Engineer: The target is 2-amino-4-hydroxy-6-hydroxymethyldihydropteridine pyrophosphokinase from Desulfovibrionaceae, and the binder is a nanobody.

Target sequence: MTEAFICLGSNLGNPEQNLTDALERIENEEGIRIKTLSSVYFTEPQNVKEQPWFANRVACLECDEHLSATELLKILLRIEIELGRDRSGAAVRFGPRMIDLDILFFGQDVVTSELLTLPHPRMTERAFVLVPLAEIASDMALPGKKILVREALNALSYRVDGQKIWQDE

Starting binder: EVQLLESGGGLVQPGGSLRLSCAASGRGFSSYNMAWFRQAPGKERELVSEINIVGFILYADSVKGRFTISRDNSKNTLYLQMNSLKPEDTAVYYCNAFKSSIPMYEEYWGQGTLVTVSS

Folding the sequences together gives this model.
Amino acid sequence: MTEAFICLGSNLGNPEQNLTDALERIENEEGIRIKTLSSVYFTEPQNVKEQPWFANRVACLECDEHLSATELLKILLRIEIELGRDRSGAAVRFGPRMIDLDILFFGQDVVTSELLTLPHPRMTERAFVLVPLAEIASDMALPGKKILVREALNALSYRVDGQKIWQDE
Amino acid sequence: EVQLLESGGGLVQPGGSLRLSCAASGRGFSSYNMAWFRQAPGKERELVSEINIVGFILYADSVKGRFTISRDNSKNTLYLQMNSLKPEDTAVYYCNAFKSSIPMYEEYWGQGTLVTVSS
Repeated sequence: MTEAFICLGSNLGNPEQNLTDALERIENEEGIRIKTLSSVYFTEPQNVKEQPWFANRVACLECDEHLSATELLKILLRIEIELGRDRSGAAVRFGPRMIDLDILFFGQDVVTSELLTLPHPRMTERAFVLVPLAEIASDMALPGKKILVREALNALSYRVDGQKIWQDE
Repeated sequence: EVQLLESGGGLVQPGGSLRLSCAASGRGFSSYNMAWFRQAPGKERELVSEINIVGFILYADSVKGRFTISRDNSKNTLYLQMNSLKPEDTAVYYCNAFKSSIPMYEEYWGQGTLVTVSS
């Protein structure tokens, strides 16, 4: 069994329902089980002032030994397309997606390829990743870093109020 | 950045066929999800078909069985084969390339190619 951590994000349609729908699809995949889920958090958009807040969640998955990081990526990308893009009107023109599914890390794997970089290269810079990750794995050592999740989170400048997260860049 | 240029539009009779092409300039074409959208007069732009970076495909219900999306990463080109065309397919067809890693989002649009299906 390999533990993989993923981040789920959505800011279109019904964002929380989109996260739920994605998790249901993941749970139905042969060779994958959801072990732990964070709460849902809401993050202020950073680069576009008029975008809706986006909902985020981190999940720990147990993957069968024969399921590779690349195979997990293909499963997640299939689920993204099955849940679809918002196909209505002008809001879709600027490209918010119904759901994004990112692999944060896959066991201790170090991968650099055109499709996939693991551990995720920017996860320690993002409060919307580290806050929910710390909820479920605060004392876990980050792959290849010899630091704990909570230590990485403490190095960020961010604010949390309930389930709402702000981070200046 | 990526620039997208559609071609292959035109006038065709009902039941006919057209093949649209979208040439992408720039590097990294294989890392973009690609899509065709269309906008008919007086209507909102709608998704026709999408193909992601690993080759999974989505079609709008209205075009399933008639349209085929494909991509050739060696030629930086996206295609849409349109068969059994109907008057309802009349629209400007747009090429779309996008890449997302929340909160970062890249999206590019072509200027469109007109398809007219008429007797």

What is the site like?

Analyst: It spans helices, strands and loops. The binder's CDR2 loop lies against a target helix bearing Leu77, Arg78 and Ile81, while CDR3 reaches target Arg97, Asp100 and Phe128. Numbering is sequential along each chain, not by an antibody scheme. All structures and binding outcomes here are computed, not measured.

Engineer: Binder Tyr105 rests on target Arg97 and hydrogen-bonds to the backbone of target Gly95. After p.Tyr105Thr, does binding go down?

Analyst: Yes, predicted binding goes down. No reliable pose emerges, but threonine is probably too short to supply what tyrosine does.

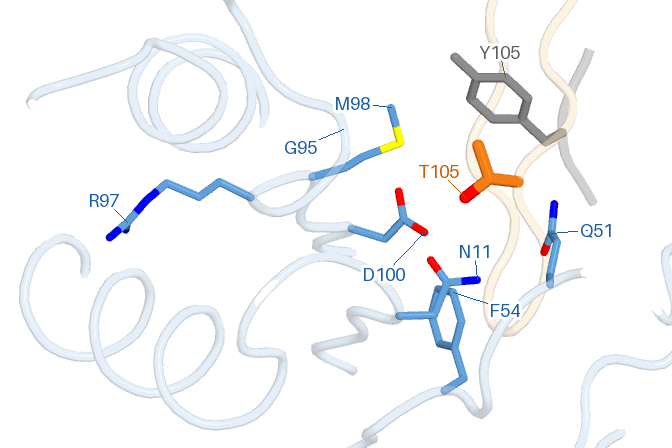
Replacement p.Tyr105Thr, with the old side chain gray, the new one orange, and target residues including Gly95 and Arg97 blue. Throughout, dashed lines are the polar contacts of just the one model drawn; some don't hold up in repeat predictions, and the text doesn't count them.

Engineer: Binder Ile102 touches target Gly9, Asp100 and Phe128, and its backbone hydrogen-bonds to target Arg126. Would p.Ile102Gln tighten or loosen the grip?

Analyst: Neither, the prediction suggests. Glutamine keeps those contacts, meets target Phe54 and hydrogen-bonds to target Asn56. The cost of burying its amide may offset these additions. Ties are not carried forward.

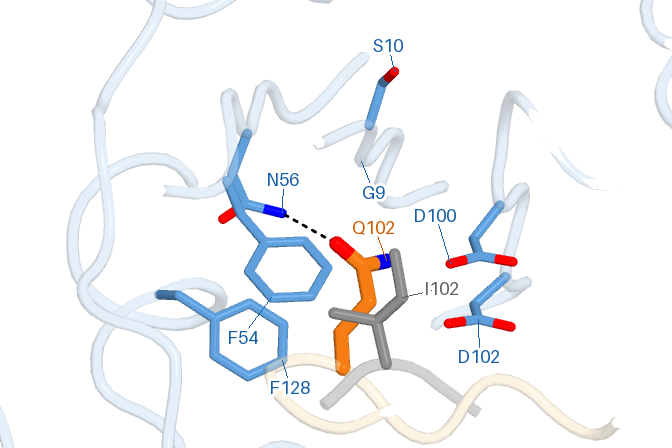
Replacement p.Ile102Gln with target Phe54, Asn56, Asp100 and Phe128.

Engineer: Binder Ile53 sits against target Leu77. Does p.Ile53Phe reduce the hold?

Analyst: Yes, the modelled hold is reduced. The pose is uncertain, so it is only an inference that the ring is too bulky for this aliphatic contact.

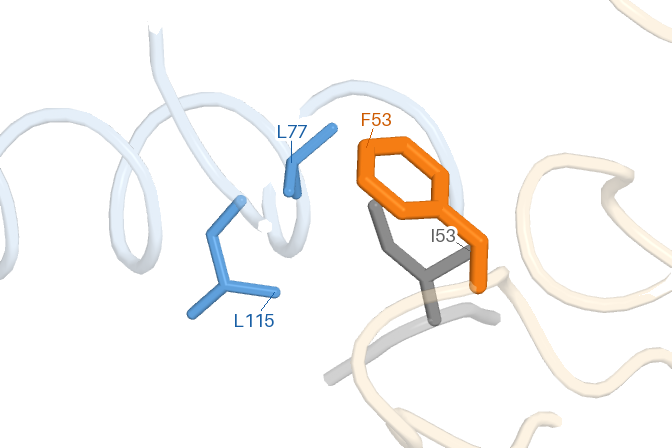
Replacement p.Ile53Phe with target Leu77 and Leu115.

Engineer: Binder Phe56 lies on target Arg78 and Ile81. Does binding drop after p.Phe56Trp?

Analyst: Yes, it is predicted to drop. There is no dependable structure to inspect, though the larger double ring may fit poorly against the helix.

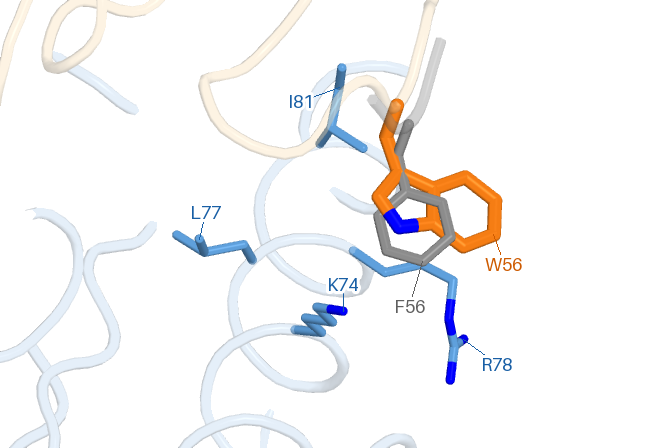
Replacement p.Phe56Trp with target Arg78 and Ile81.

Engineer: Back at binder Ile102, against target Gly9, Asp100 and Phe128, would p.Ile102Thr tighten or loosen the grip?

Analyst: Loosen it, by prediction, with no trustworthy pose. Threonine branches like isoleucine but is smaller and more polar, so it probably fills the space less well.

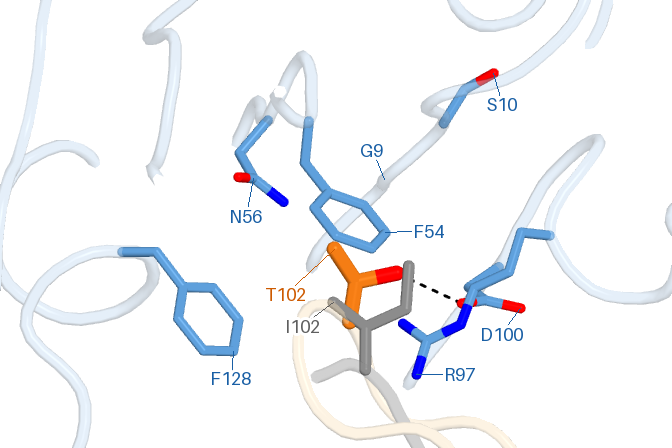
Replacement p.Ile102Thr with target Gly9, Asp100 and Phe128.

Engineer: Binder Met104 only grazes target Asn47 and Arg126. Does p.Met104Asp reduce the hold?

Analyst: No, the predicted hold becomes firmer. Aspartate forms salt bridges with target Arg122 and Arg126. Pairing its negative charge with these positive side chains apparently outweighs losing the backbone bond from binder Ile102 to target Arg126. This becomes the current lead.

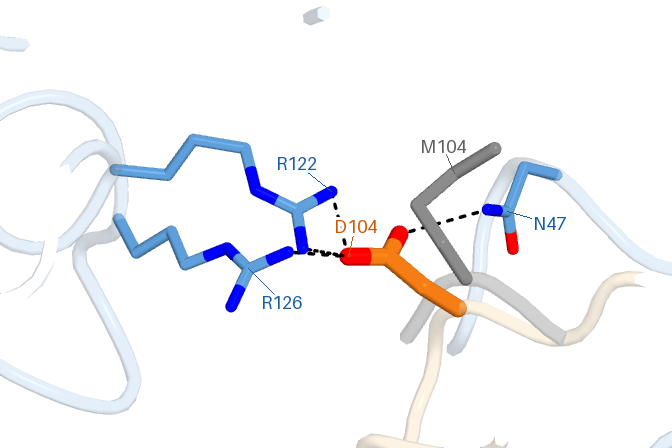
Replacement p.Met104Asp with target Asn47, Arg122 and Arg126.

Engineer: Binder Pro103 contacts target Phe54 and Phe128. After p.Pro103Met, does binding go down?

Analyst: No, computed binding stays level. Methionine reaches a broad target patch including His120, Met123, Phe128 and Val129, and its backbone bonds to target Arg126. Immobilizing a flexible side chain may cost what those contacts earn.

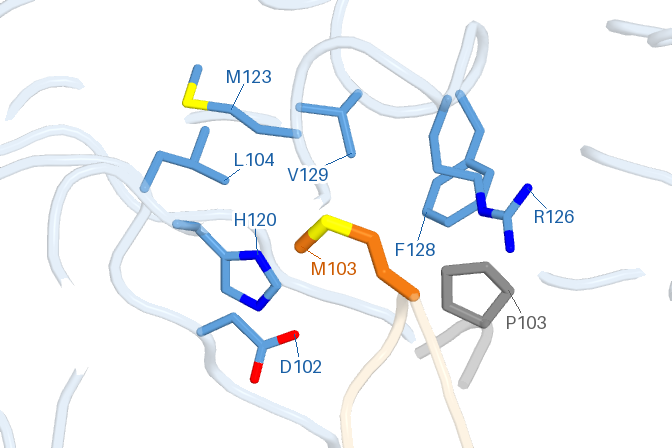
Replacement p.Pro103Met, the old binder overlaid on the new pose, with target His120, Met123 and Phe128.

Engineer: Binder Asp104 pairs with target Arg122 and Arg126. Would p.Asp104Val tighten or loosen the grip?

Analyst: Loosen it, in the model. Valine loses both salt bridges and merely brushes target Asn47 and Arg126, as methionine does. That supports charge as the useful property here.

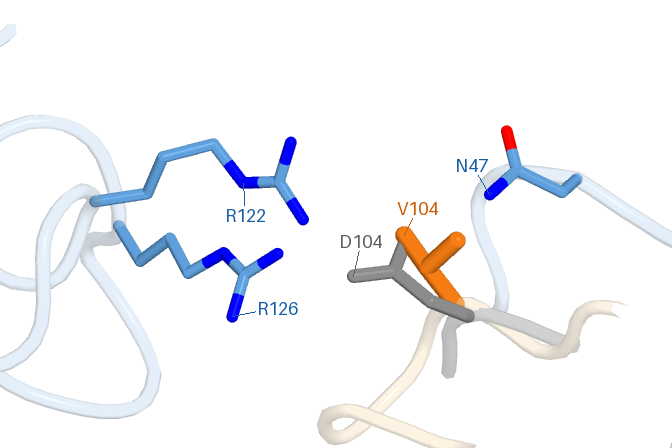
Replacement p.Asp104Val with target Asn47, Arg122 and Arg126.

Engineer: Binder Asn33, in CDR1, has no consistent target contact. Does p.Asn33Trp reduce the hold?

Analyst: Yes, the predicted hold is greatly reduced. Tryptophan does reach target Leu77, Glu80 and Ile81, but its bulk may disturb how CDR2 sits on that same helix.

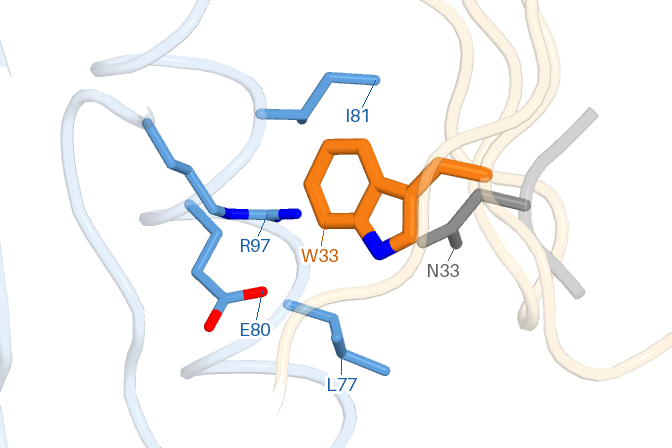
Replacement p.Asn33Trp with target Leu77, Glu80 and Ile81.

Engineer: In the current lead, binder Ile102 touches target Ser10, Phe54 and Asp100, with a backbone bond to that aspartate. Does binding fall after p.Ile102Asn?

Analyst: Yes, predicted binding falls sharply. Asparagine meets target Phe54, Asp100 and Phe128, and its backbone bond goes to target Arg126. Short polar side chains seem to fill this space poorly, whereas glutamine may be long enough to compensate.

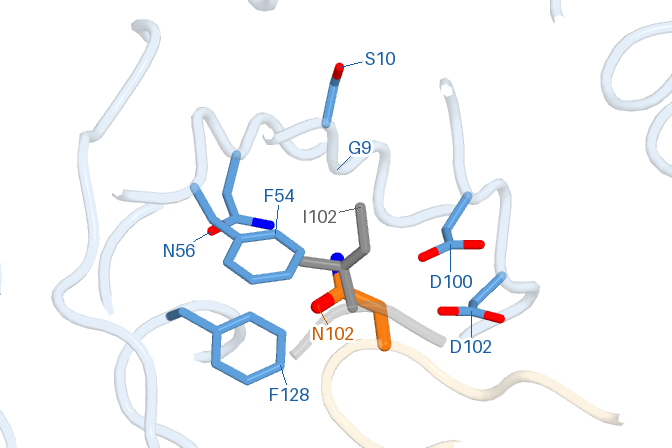
Replacement p.Ile102Asn with target Ser10, Phe54, Asp100 and Phe128.

Engineer: Binder Phe56 now rests on target Arg78 alone. Would p.Phe56Glu tighten or loosen the grip?

Analyst: Likely neither, as modelled. Glutamate lies against the arginine without a salt bridge. The pose shifts, bringing binder Phe37 and Phe98 onto target Arg93, which may make up for the missing ring.

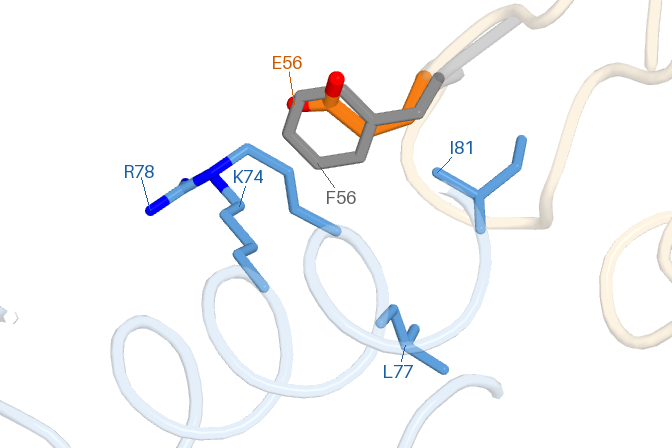
Replacement p.Phe56Glu with target Lys74 and Arg78.

Engineer: Binder Pro103 still sits against target Phe54 and Phe128. Does p.Pro103Leu reduce the hold?

Analyst: No, the computed hold is essentially unaffected. In a shifted pose, leucine meets target His120, Arg126, Phe128 and Val129. Binder Asp104 gains packing against target Arg122 while binder Glu50 leaves target Ile81, so gains and losses may cancel.

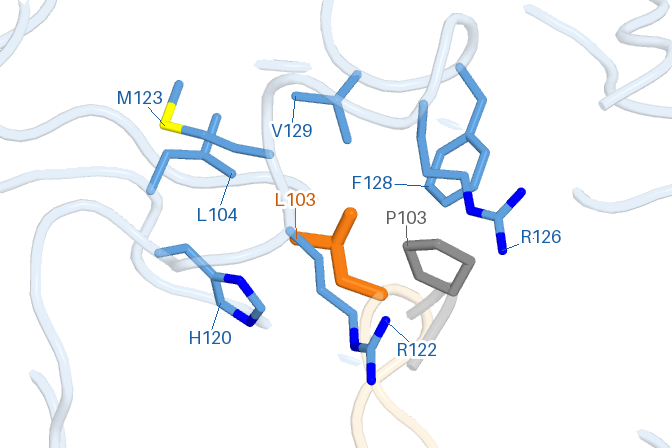
Replacement p.Pro103Leu, the old binder overlaid on the new pose, with target His120, Phe128 and Val129.

Engineer: Binder Ile57, in CDR2, hardly reaches target Ile81. After p.Ile57Thr, does binding go down?

Analyst: No, predicted binding goes up instead. Threonine makes the same faint contact, so the contacts do not explain the gain. It joins p.Met104Asp in the current lead.

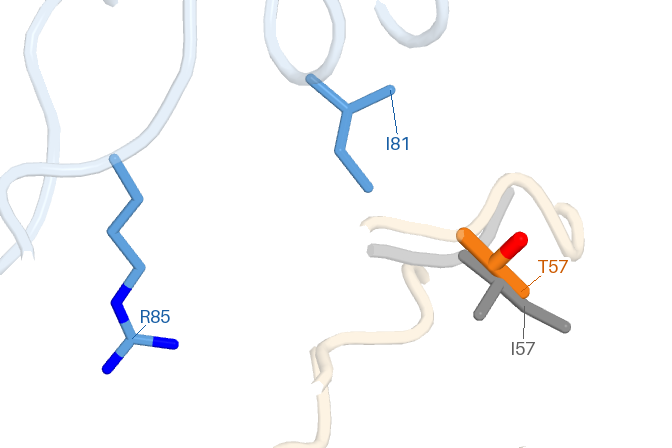
Replacement p.Ile57Thr with target Ile81 and Arg85.

Engineer: In this lead, binder Tyr105 leans on target Pro96. Would p.Tyr105Trp tighten or loosen the grip?

Analyst: Loosen it considerably, by prediction. Tryptophan settles on target Gly95 and Arg97 instead, and binder Ile102 loses target Phe54. The larger ring probably unsettles the way CDR3 fits.

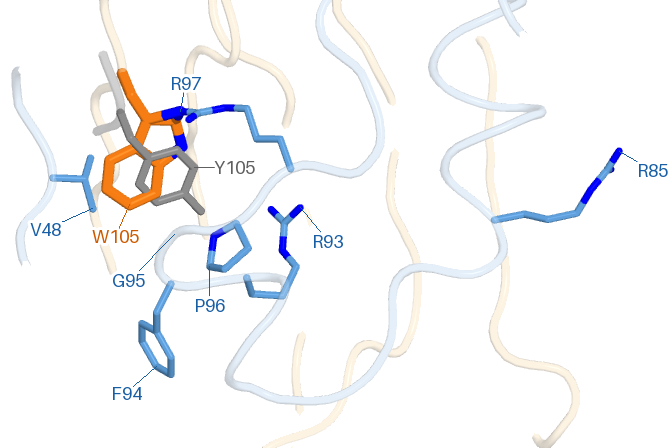
Replacement p.Tyr105Trp with target Gly95, Pro96 and Arg97.

Engineer: This round adds a hydroxyl to binder Phe56, which contacts target Arg78. Does p.Phe56Tyr reduce the hold?

Analyst: No, the expected hold is about the same. Tyrosine keeps that contact and adds target Lys74, but touching a flexible lysine may be worth little. Phenylalanine stays.

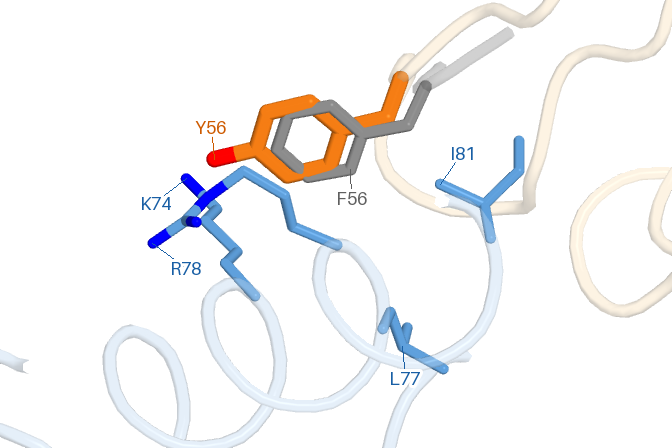
Replacement p.Phe56Tyr with target Lys74 and Arg78.

Engineer: With binder Tyr105 still on target Pro96, does binding drop after p.Tyr105Val?

Analyst: Yes, modelled binding drops steeply. Valine scarcely reaches target Arg97, although binder Phe98 gains contact with that arginine and binder Glu107 forms a salt bridge to it. With smaller and larger residues both losing, tyrosine's particular shape seems to matter.

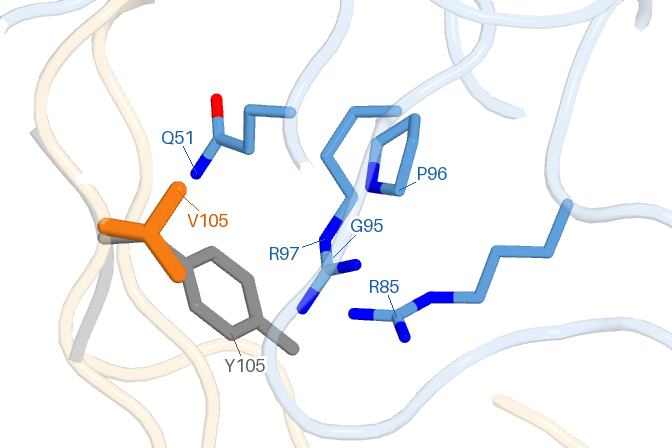
Replacement p.Tyr105Val with target Pro96 and Arg97.

Engineer: Binder Ser101 hydrogen-bonds to target Asp102. Would p.Ser101Tyr tighten or loosen the grip?

Analyst: Loosen it, the prediction says. Tyrosine trades that bond for contact with target His120 and Pro121. The pose shifts, binder Ile102 changes partners, and binder Asp104 loses its salt bridge to target Arg126. A small hydroxyl side chain probably fits where a ring displaces the loop.

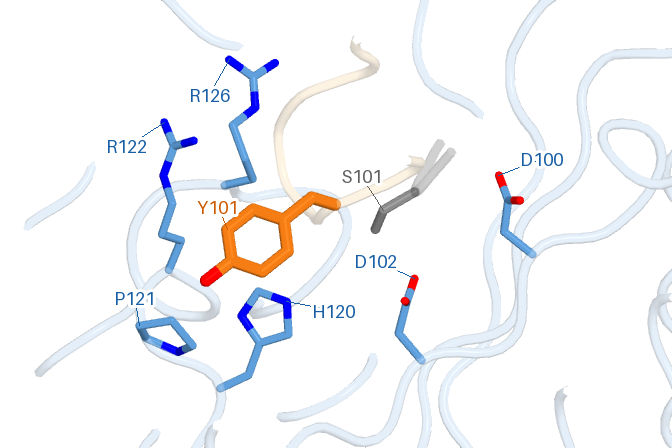
Replacement p.Ser101Tyr with target Asp102, His120 and Pro121.

Engineer: Binder Pro103 lies against target Phe54 and Phe128. Does p.Pro103Gly reduce the hold?

Analyst: No, the predicted hold becomes firmer. Glycine only skims target Phe128, but the pose shifts and binder Ser101 gains a hydrogen bond to target His120. Binder Ile102 leaves target Phe54 and Asp100 for packing and a backbone bond with target Asp102. Glycine's backbone freedom probably lets its neighbours settle better. The replacement is kept.

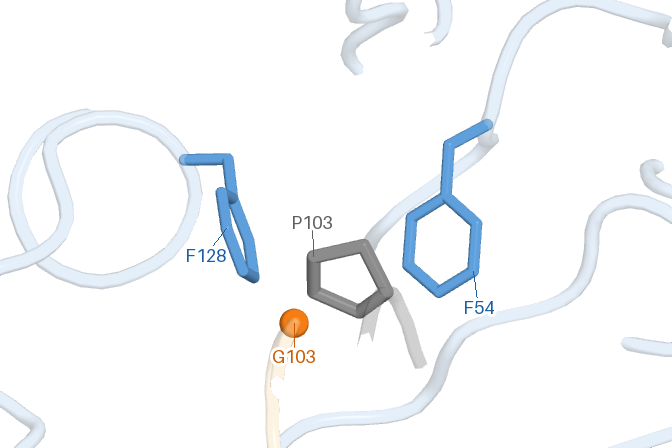
Replacement p.Pro103Gly with target Phe54 and Phe128.

Engineer: Which design ranks highest overall?

Analyst: The one carrying p.Ile57Thr/p.Pro103Gly/p.Met104Asp. Its predicted binding is far better than the start's, and its interface is modelled with confidence.

Its sequence: EVQLLESGGGLVQPGGSLRLSCAASGRGFSSYNMAWFRQAPGKERELVSEINIVGFTLYADSVKGRFTISRDNSKNTLYLQMNSLKPEDTAVYYCNAFKSSIGDYEEYWGQGTLVTVSS

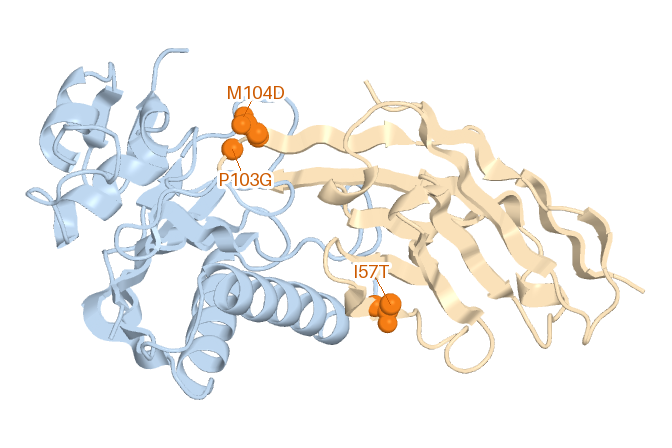
The whole final complex, with the target pale blue, the binder pale orange, and side chains that differ from the start as orange spheres.

Engineer: What does this target want from a binder?

Analyst: In CDR3, the predictions favor a negative charge at binder position 104, facing target Arg122 and Arg126, and a flexible glycine at 103. Beside it, binder Ile102 nestles among target residues including Met123, Phe128 and Val129. Small hydroxyl side chains, binder Ser100 and Ser101, bond to target Asp100 and Asp102 respectively, and binder Phe98 covers target Arg97.

In CDR2, the aliphatic binder residues Ile53, Val54 and Leu58 cover the helix around target Leu77 and Ile81, while binder Asn52 bonds to its backbone. Binder position 56 accepts phenylalanine, tyrosine or glutamate. The predictions also favor threonine at 57 and tyrosine at 105, though neither is a main contact in the final complex.

They disfavor large rings at binder positions 33, 53 and 101, tryptophan at 56 or 105, small residues at 105, short polar residues at 102, and losing the charge at 104. Extra contacts alone are a poor guide to predicted binding, since the seating of the whole loop appears to matter more.